User: The target is a bacterial carboxymuconolactone decarboxylase-like domain-containing protein.
Target sequence: MREADDKVARGKERIEAMGKAFFVEALERNDAEMLKQMESLQDWAGRDGALLARIKTLMSLLGDAILGHAEGVRAIAQRARDQGATEQEIAETVRMAFLCAGLPGLVTGTHAFGK
Starting nanobody, numbered sequentially along the chain: DVQLVESGGGLVQAGGSLRLSCAASGFTFSTYVMYWGRQAPGKGREWVSGINAIGTKTAYASSVKGRFTISRDNAKNTLYLQMNNLKPEDTALYYCVKPRFFIPGFDYPDEKLLYWGQGTQVTVSS

In silico complex, binder last:
Amino acid sequence: MREADDKVARGKERIEAMGKAFFVEALERNDAEMLKQMESLQDWAGRDGALLARIKTLMSLLGDAILGHAEGVRAIAQRARDQGATEQEIAETVRMAFLCAGLPGLVTGTHAFGK
Amino acid sequence: DVQLVESGGGLVQAGGSLRLSCAASGFTFSTYVMYWGRQAPGKGREWVSGINAIGTKTAYASSVKGRFTISRDNAKNTLYLQMNNLKPEDTALYYCVKPRFFIPGFDYPDEKLLYWGQGTQVTVSS
Repeated sequence: MREADDKVARGKERIEAMGKAFFVEALERNDAEMLKQMESLQDWAGRDGALLARIKTLMSLLGDAILGHAEGVRAIAQRARDQGATEQEIAETVRMAFLCAGLPGLVTGTHAFGK
Repeated sequence: DVQLVESGGGLVQAGGSLRLSCAASGFTFSTYVMYWGRQAPGKGREWVSGINAIGTKTAYASSVKGRFTISRDNAKNTLYLQMNNLKPEDTALYYCVKPRFFIPGFDYPDEKLLYWGQGTQVTVSS
């Protein structure tokens, strides 16, 4: 029972990691141009403009919290920190998830905190 | 297209110093975490150091901590590695490394999720 539970947990973690690598590998194999265009658009839309890149990244965190994408929330929160976001800025973004989507948004948004 | 062009490698005696540079183009350098990696003869690629987008947090492999310093100049789109007290085991091809796009949560990202430059050779003689 305990060994079976450990295998399921490891399987989920591996599937999530493979999902990210599989996504890139799948596009490289099947539509490399789409992957290139995605990378270019993300770079262009995400750079400093009227909104700083840090703020755009926090807006993306909010989007994933609203959509229920916990892994995305964790990942985007780290990108925001890499761009200089403070923990208070992340916390205020999570508050906005509650305003936009109620408790489901808040609960998913809490994945921005910690590991 | 993403281009990462390393320079500053060469032959140096043990105990010496080198400063590597990486000229980056084709992307918005200032918004990405950047890394240095290396590949010693007959070995796999190894992460050496990383620096966050705004240059305020750095990390190092244990084998180089205290001897190497990563830095960046976002106005010049340039990444640097200052290497001091070099040892023969530091001999390797050194690479500037960029994440492909927004793929967070990886301390040591899968190689398929990274762009690697062409490399600059560092050779440390006894």
All structures and binding effects discussed here are computed, so experiments could turn out differently. With the starting design as the reference, what happens with Phe102Gln and Lys112Pro, both in CDR3?

Reply: In the reference, Phe102 packs against target Gln42, Ile76 and Arg79, and its backbone hydrogen-bonds to Gln42. Lys112 forms a salt bridge with target Glu25. The pair is predicted to be deleterious, so the reference stays. The model gives no reliable placement for the new side chains. A plausible reason is that polar glutamine can't replace the packing of an aromatic ring, but the two mutations aren't separated.

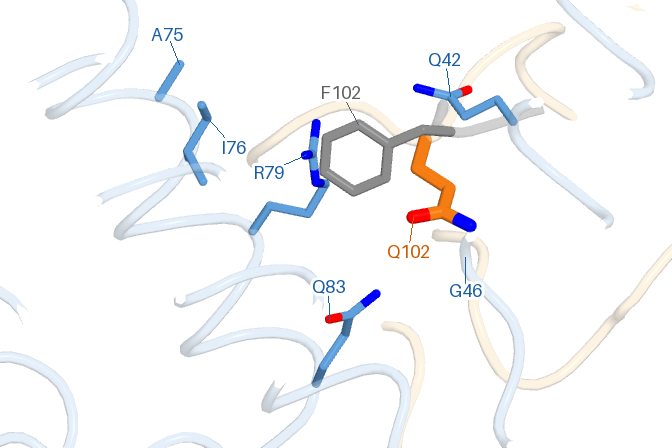
Phe102Gln, with the old side chain in gray, the new one in orange and target residues including Gln42, Ile76 and Arg79 in blue. In every panel, a dashed line is a polar contact in that particular model; the discussion ignores those that don't recur across predictions.

User: What about Thr31Asp in CDR1, Ala53Gly in CDR2 and Arg100Leu in CDR3?

Reply: Thr31 uses its backbone to hydrogen-bond target Arg79 and Gln83. Ala53 pairs backbone to backbone with Asp82 and packs on Gln83. Arg100 makes salt bridges with Glu28 and Glu39 and also packs on Val24. Together, the three mutations are predicted to be strongly deleterious, and none is kept. The new contacts can't be read with confidence. Leucine has no charge to offer the two glutamates, which may account for part of the loss.

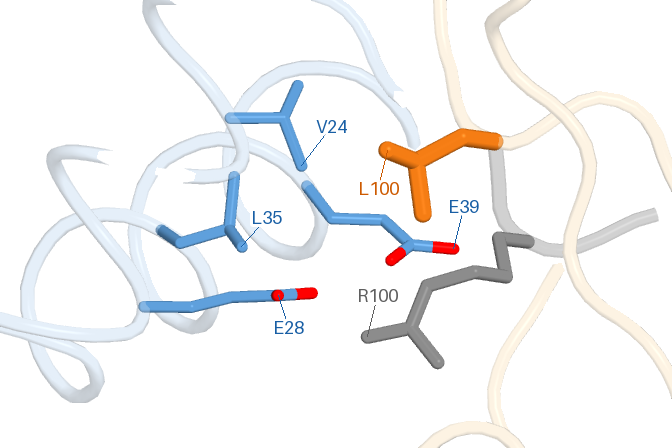
Arg100Leu beside target residues Val24, Glu28, Leu35 and Glu39.

User: Suppose Thr31 becomes asparagine instead, together with Lys112Pro?

Reply: The old contacts are the ones already described: backbone hydrogen bonds from Thr31 to Arg79 and Gln83, and the Lys112 salt bridge with Glu25. The modelled interaction gets weaker, and the reference is unchanged. Again the pose is too uncertain to list new contacts. Proline restricts the backbone and carries no charge, so it may be part of the problem, though this design can't distinguish it from Thr31Asn.

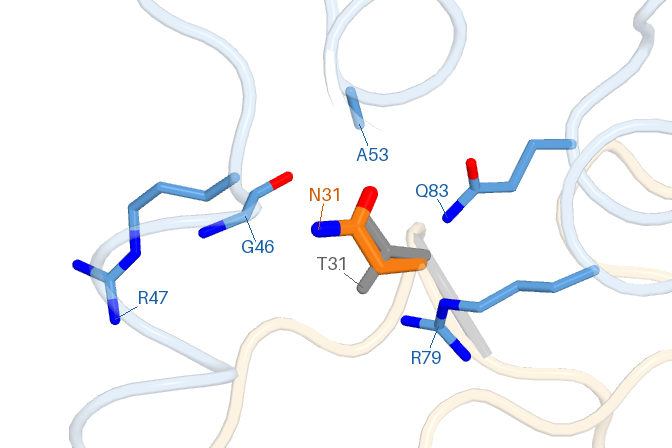
Thr31Asn laid onto the pose of the earlier design, near target residues Arg47, Arg79 and Gln83.

User: And Thr28Lys in CDR1 with Pro104Trp in CDR3?

Reply: Thr28 hydrogen-bonds to target Asp43 through both backbone and side chain, and it also reaches Arg47. Pro104 makes only light contact with Ile76 and Arg79. This design is predicted to be much weaker than the reference, which therefore stands. With no dependable pose, the damage can't be traced to either position. Tryptophan is far larger than proline and may not fit where the old residue only grazed the target.

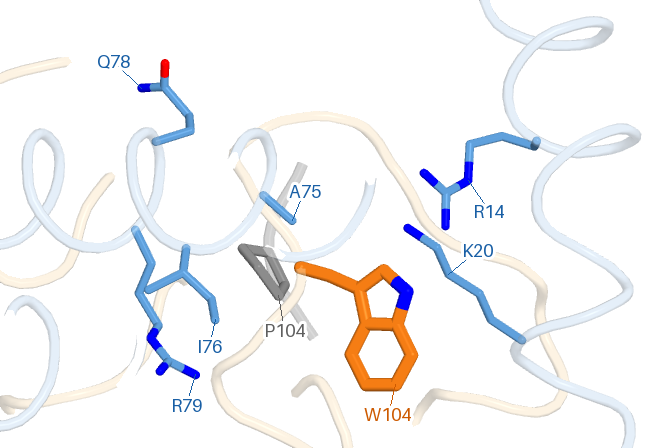
Pro104Trp near target residues Lys20, Ile76 and Arg79.

User: Next, Val33Ser in CDR1 with Pro99Ile and Ile103Gly in CDR3?

Reply: Val33 packs on target Asp82, Pro99 has no lasting contact, and Ile103 touches Val24 only lightly. The combination is predicted to be strongly beneficial. All three mutations are carried forward in a new reference.

Ser33 now hydrogen-bonds to Asp82, Ile99 packs on Arg14, and Gly103 lies lightly against Gln42. The whole pose shifts too: Tyr35 gains packing on Gly11 and Ile15, while Phe106 loses its contact with Lys20. A polar serine probably suits a charged aspartate better than valine does, but the credit belongs to the set.

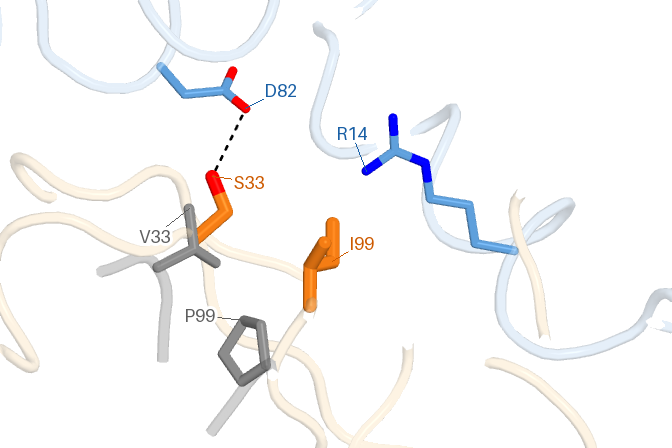
Val33Ser and Pro99Ile with target residues Asp82 and Arg14.

User: On that reference, how do Ile54Met in CDR2 and Arg100Lys fare?

Reply: Ile54 packs on target Gln83 and Gly84, and Arg100 still bridges Glu28 and Glu39. The modelled interaction gets much weaker, so both mutations are dropped. Met54 keeps Gln83 but loses Gly84. Lys100 keeps its salt bridge with Glu28 but not the one with Glu39. Trp47 and Ala59 of the binder also lose their packing on Ala9. Lysine keeps the positive charge, yet seems to serve this acidic pair less fully than arginine.

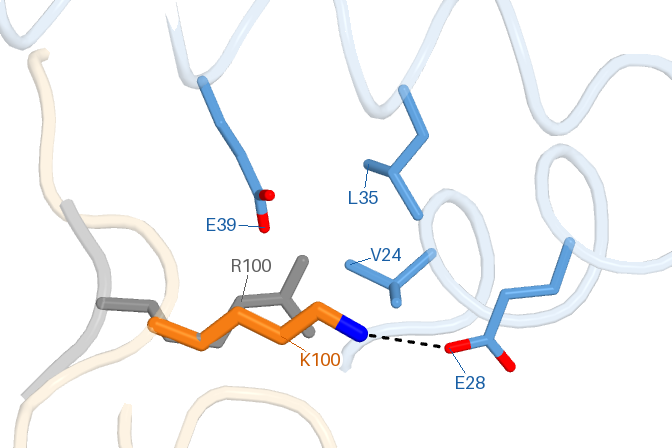
Arg100Lys facing target residues Glu28 and Glu39, with Val24 and Leu35 nearby.

User: Does the reference accept Asn52Ile in CDR2 with Gly103Phe and Gly105Ala in CDR3?

Reply: Asn52 packs on target Asp82, Gly103 lightly touches Gln42, and the backbone of Gly105 hydrogen-bonds to Asp64. As a group, these mutations are predicted to be strongly deleterious, and the reference remains as it was.

Ile52 still packs on Asp82 and Phe103 still only brushes Gln42, but Ala105 loses the bond to Asp64. The pose moves, and Phe101 trades Ile76 for Phe23, Leu35 and Met38. Added bulk at the two glycines may disturb the loop, although Asn52Ile can't be ruled out as a cause.

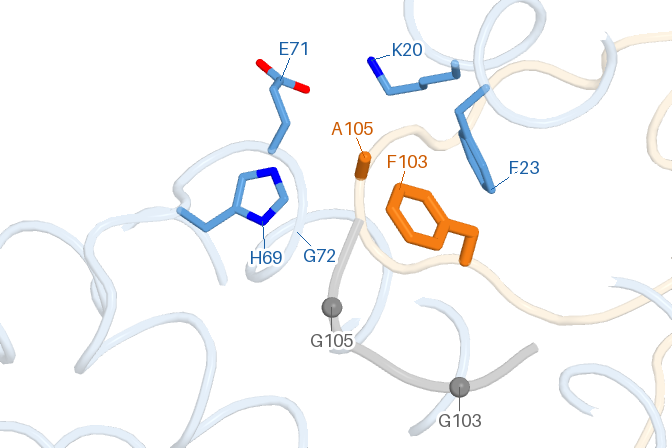
Gly103Phe and Gly105Ala, with the old binder laid onto the new pose, near target residues Phe23, His69 and Glu71.

User: What about Phe101Tyr and Glu111Gln, both in CDR3?

Reply: Since the pose shift that came with Ser33, Phe101 packs on target Gln42, Ile76 and Arg79, while Glu111 packs on Arg14. Here the prediction is neutral, and neither mutation is adopted. Tyr101 keeps Gln42 and Arg79 but loses Ile76, and Gln111 has no lasting contact. Tyrosine is still aromatic, which may be why the swap is tolerated.

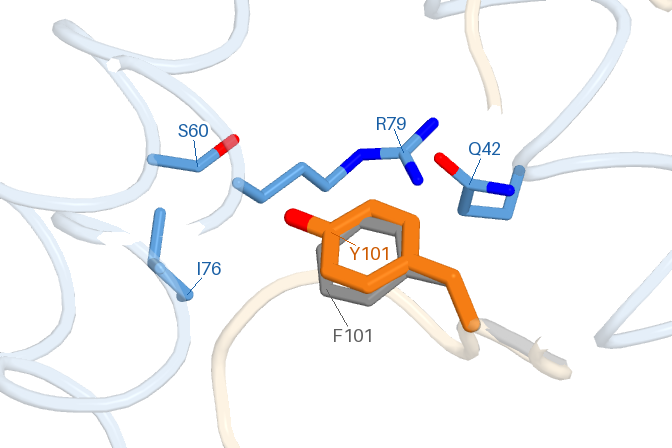
Phe101Tyr against target residues Gln42, Ile76 and Arg79.

User: And Thr28Lys again, now with Tyr35Trp in CDR1 and Phe101Ser?

Reply: Thr28 still hydrogen-bonds to target Asp43 through backbone and side chain. Tyr35 packs on Val8, Gly11 and Ile15, and Phe101 on Gln42, Ile76 and Arg79. The trio is predicted to be strongly deleterious, leaving the reference in place.

Lys28 retains the backbone bond to Asp43 but not the side-chain one. Trp35 keeps Gly11 and Ile15 and loses Val8. Ser101 gives up the packing for a hydrogen bond to Arg79. Serine is probably too small to replace the phenylalanine ring, but the other two mutations may contribute.

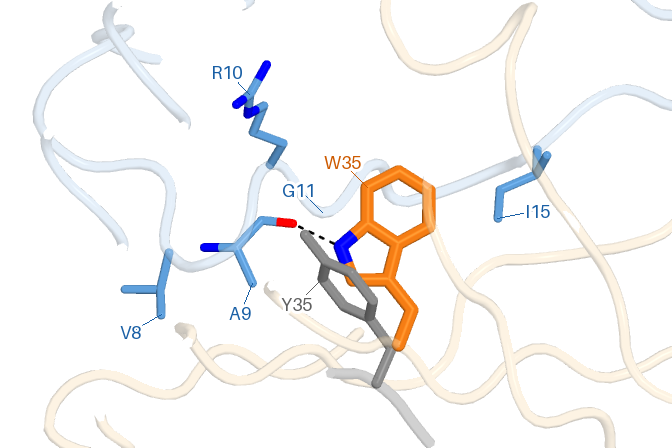
Tyr35Trp near target residues Val8, Gly11 and Ile15.

User: Then Phe106Tyr and Pro109Gly in CDR3?

Reply: Phe106 packs on target Phe23, and Pro109 has no steady contact. Compared with the reference, this pair is predicted to be beneficial, so Tyr106 and Gly109 join the mutations already carried forward, giving a new reference.

Tyr106 still packs on Phe23, Gly109 comes lightly up to Glu71, and Trp47 loses its packing on Ala9. These contacts don't explain the gain, and the two mutations can't be credited separately.

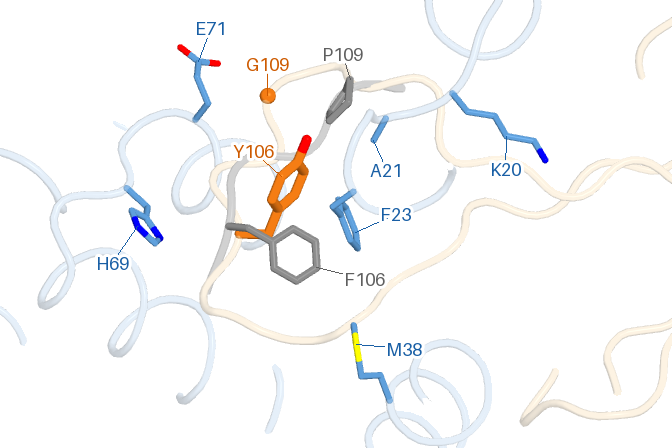
Phe106Tyr and Pro109Gly near target residues Phe23, His69 and Glu71.

User: With that reference, what do Arg100Lys and Phe101Ser do together?

Reply: Arg100 now packs on and salt-bridges target Glu39, and Phe101 packs on Gln42, Ile76 and Arg79. The modelled interaction becomes much weaker, and both mutations are rejected. Lys100 has only light contact with Glu39, and Ser101 only light contact with Glu39, Gln42 and Arg79. Asp107 also loses its contacts with His69 and Glu71. The likeliest reason is the joint loss of a firm salt bridge and an aromatic surface.

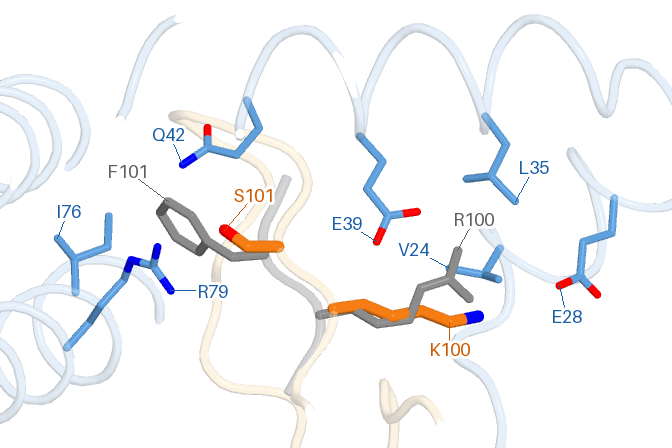
Arg100Lys and Phe101Ser near target residues Glu39, Gln42, Ile76 and Arg79.

User: How about Tyr35Asn with Pro104Ser and Tyr108Glu?

Reply: Tyr35 packs on target Gly11 and Ile15 and hydrogen-bonds to Arg14. Pro104 packs on Ser60, and Tyr108 lightly touches Glu71, Gly72 and Ala75. Taken together, these changes are predicted to be strongly deleterious; the reference holds.

Asn35 and Glu108 have no steady contacts, and Ser104 only grazes Phe23. The pose shifts, costing Phe101 its packing on Gln42 and Asp107 its contacts with His69 and Glu71. A negative charge at 108, close to Glu71, may be unfavorable, but the contributions aren't isolated.

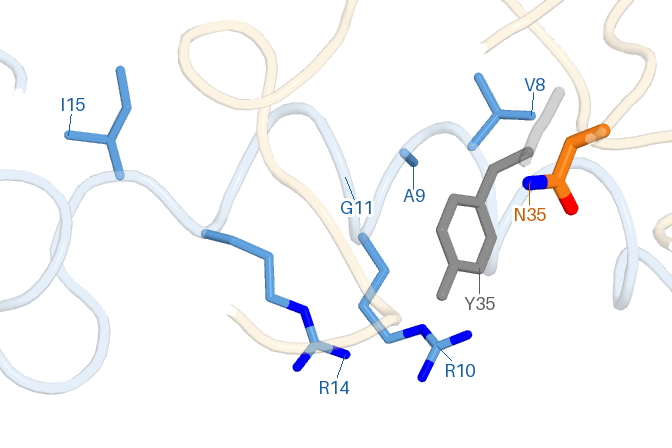
Tyr35Asn near target residues Gly11, Arg14 and Ile15.

User: What if Ser30Lys and Thr31Asn in CDR1 are combined with Lys112Tyr?

Reply: Ser30 has no lasting contact, the backbone of Thr31 hydrogen-bonds to target Gln83, and Lys112 now packs on Ala17. The outcome is predicted to be neutral, and the reference is kept.

Lys30 gains a salt bridge with Asp48, Asn31 preserves the backbone bond to Gln83, and Tyr112 packs on Gly19 and Lys20. Meanwhile Tyr115 loses its hydrogen bond and packing with Glu39. The gains and losses may simply offset each other.

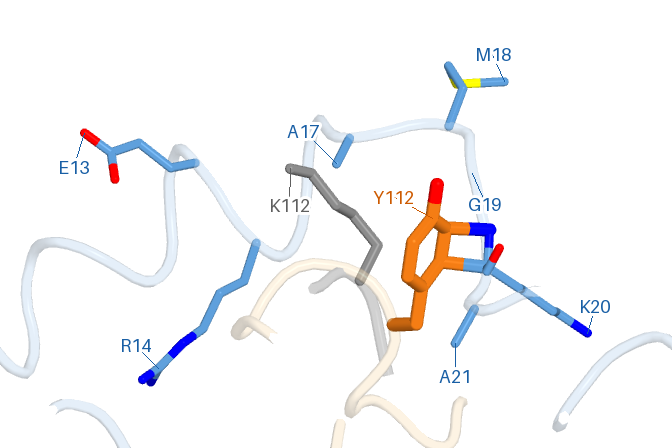
Lys112Tyr near target residues Ala17, Gly19 and Lys20.

User: And Tyr35Thr with Val97Ile and Leu114Val, the last two in CDR3?

Reply: Tyr35 contacts target Gly11, Arg14 and Ile15; Val97 packs on Ile15, and Leu114 on Arg14 and Ile15. Binding is predicted to stay about the same, so nothing is carried forward. Thr35 and Ile97 have no steady contacts, while Val114 moves to Met18. So many lost contacts without a predicted penalty suggest that this patch contributes little, though the contacts don't show why.

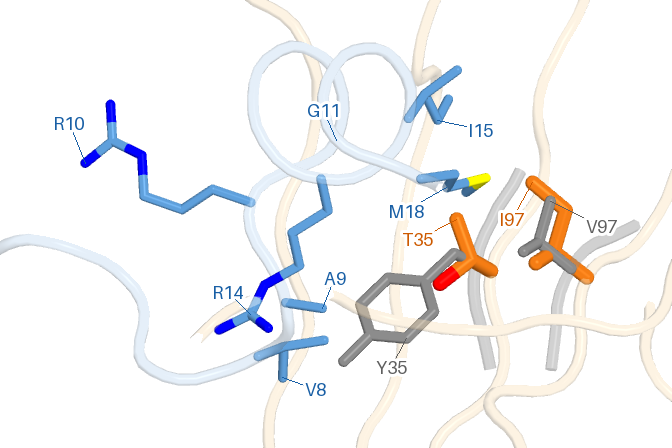
Tyr35Thr and Val97Ile near target residues Gly11, Arg14, Ile15 and Met18.

User: Lys112Tyr again, this time with Leu113Val?

Reply: Lys112 packs on target Ala17, and Leu113 on Ala21. The change is predicted to be neutral, and the reference is retained. Tyr112 settles on Arg14, while Val113 packs on Lys20 and Val24. Leu114 loses Arg14, and Tyr115 loses its packing on Glu39. Valine is still hydrophobic, which may help position 113 tolerate the swap.

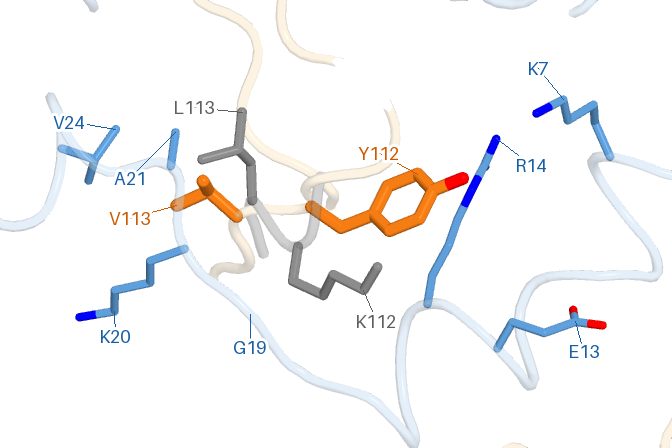
Lys112Tyr and Leu113Val near target residues Arg14, Lys20, Ala21 and Val24.

User: Which design is best overall, and what is its sequence?

Reply: It is the reference that carries Val33Ser, Pro99Ile, Ile103Gly, Phe106Tyr and Pro109Gly. It is predicted to bind much more strongly than the starting design.
Best design: DVQLVESGGGLVQAGGSLRLSCAASGFTFSTYSMYWGRQAPGKGREWVSGINAIGTKTAYASSVKGRFTISRDNAKNTLYLQMNNLKPEDTALYYCVKIRFFGPGYDYGDEKLLYWGQGTQVTVSS

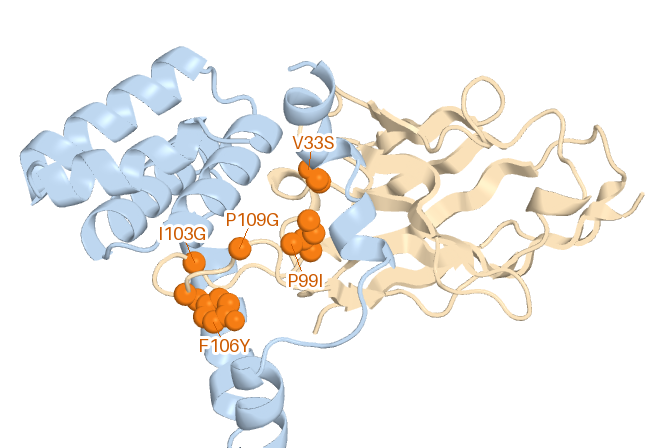
The whole complex, with the target in pale blue, the binder in pale orange and the side chains that differ from the start as orange spheres.

User: What does this target want from a binder?

Reply: The predictions favor a CDR3 that combines one positive charge with aromatic bulk. At 100, arginine facing Glu39 looks best: leucine and lysine appear only in strongly deleterious sets, though never alone. Position 101 wants an aromatic ring against Gln42, Ile76 and Arg79. Tyrosine is tolerated there, whereas both designs with serine do badly. Phe102 fills a largely hydrophobic area formed by Phe23, Val24, Leu35 and Met38, and its one polar replacement came in a deleterious pair.

Near Asp82, Ser33 offers a hydrogen bond, and the backbone of Ala53 offers another. Keep Thr28 by Asp43, since lysine there appears only in strongly deleterious sets. At 31, asparagine can be tolerated, but aspartate came with a large loss. Gly105 is worth keeping for its backbone bond to Asp64. Tyr106 and Gly109 are favored as a pair, without a clear contact-based reason.

Other positions are more forgiving. Threonine at 35, tyrosine at 112 and valine at 113 or 114 all occur in neutral designs. The predictions advise against proline at 112, bulk at 103 or 105, and glutamate at 108 near Glu71. Each of those warnings comes from combined mutations, so each remains a suspicion rather than a settled rule.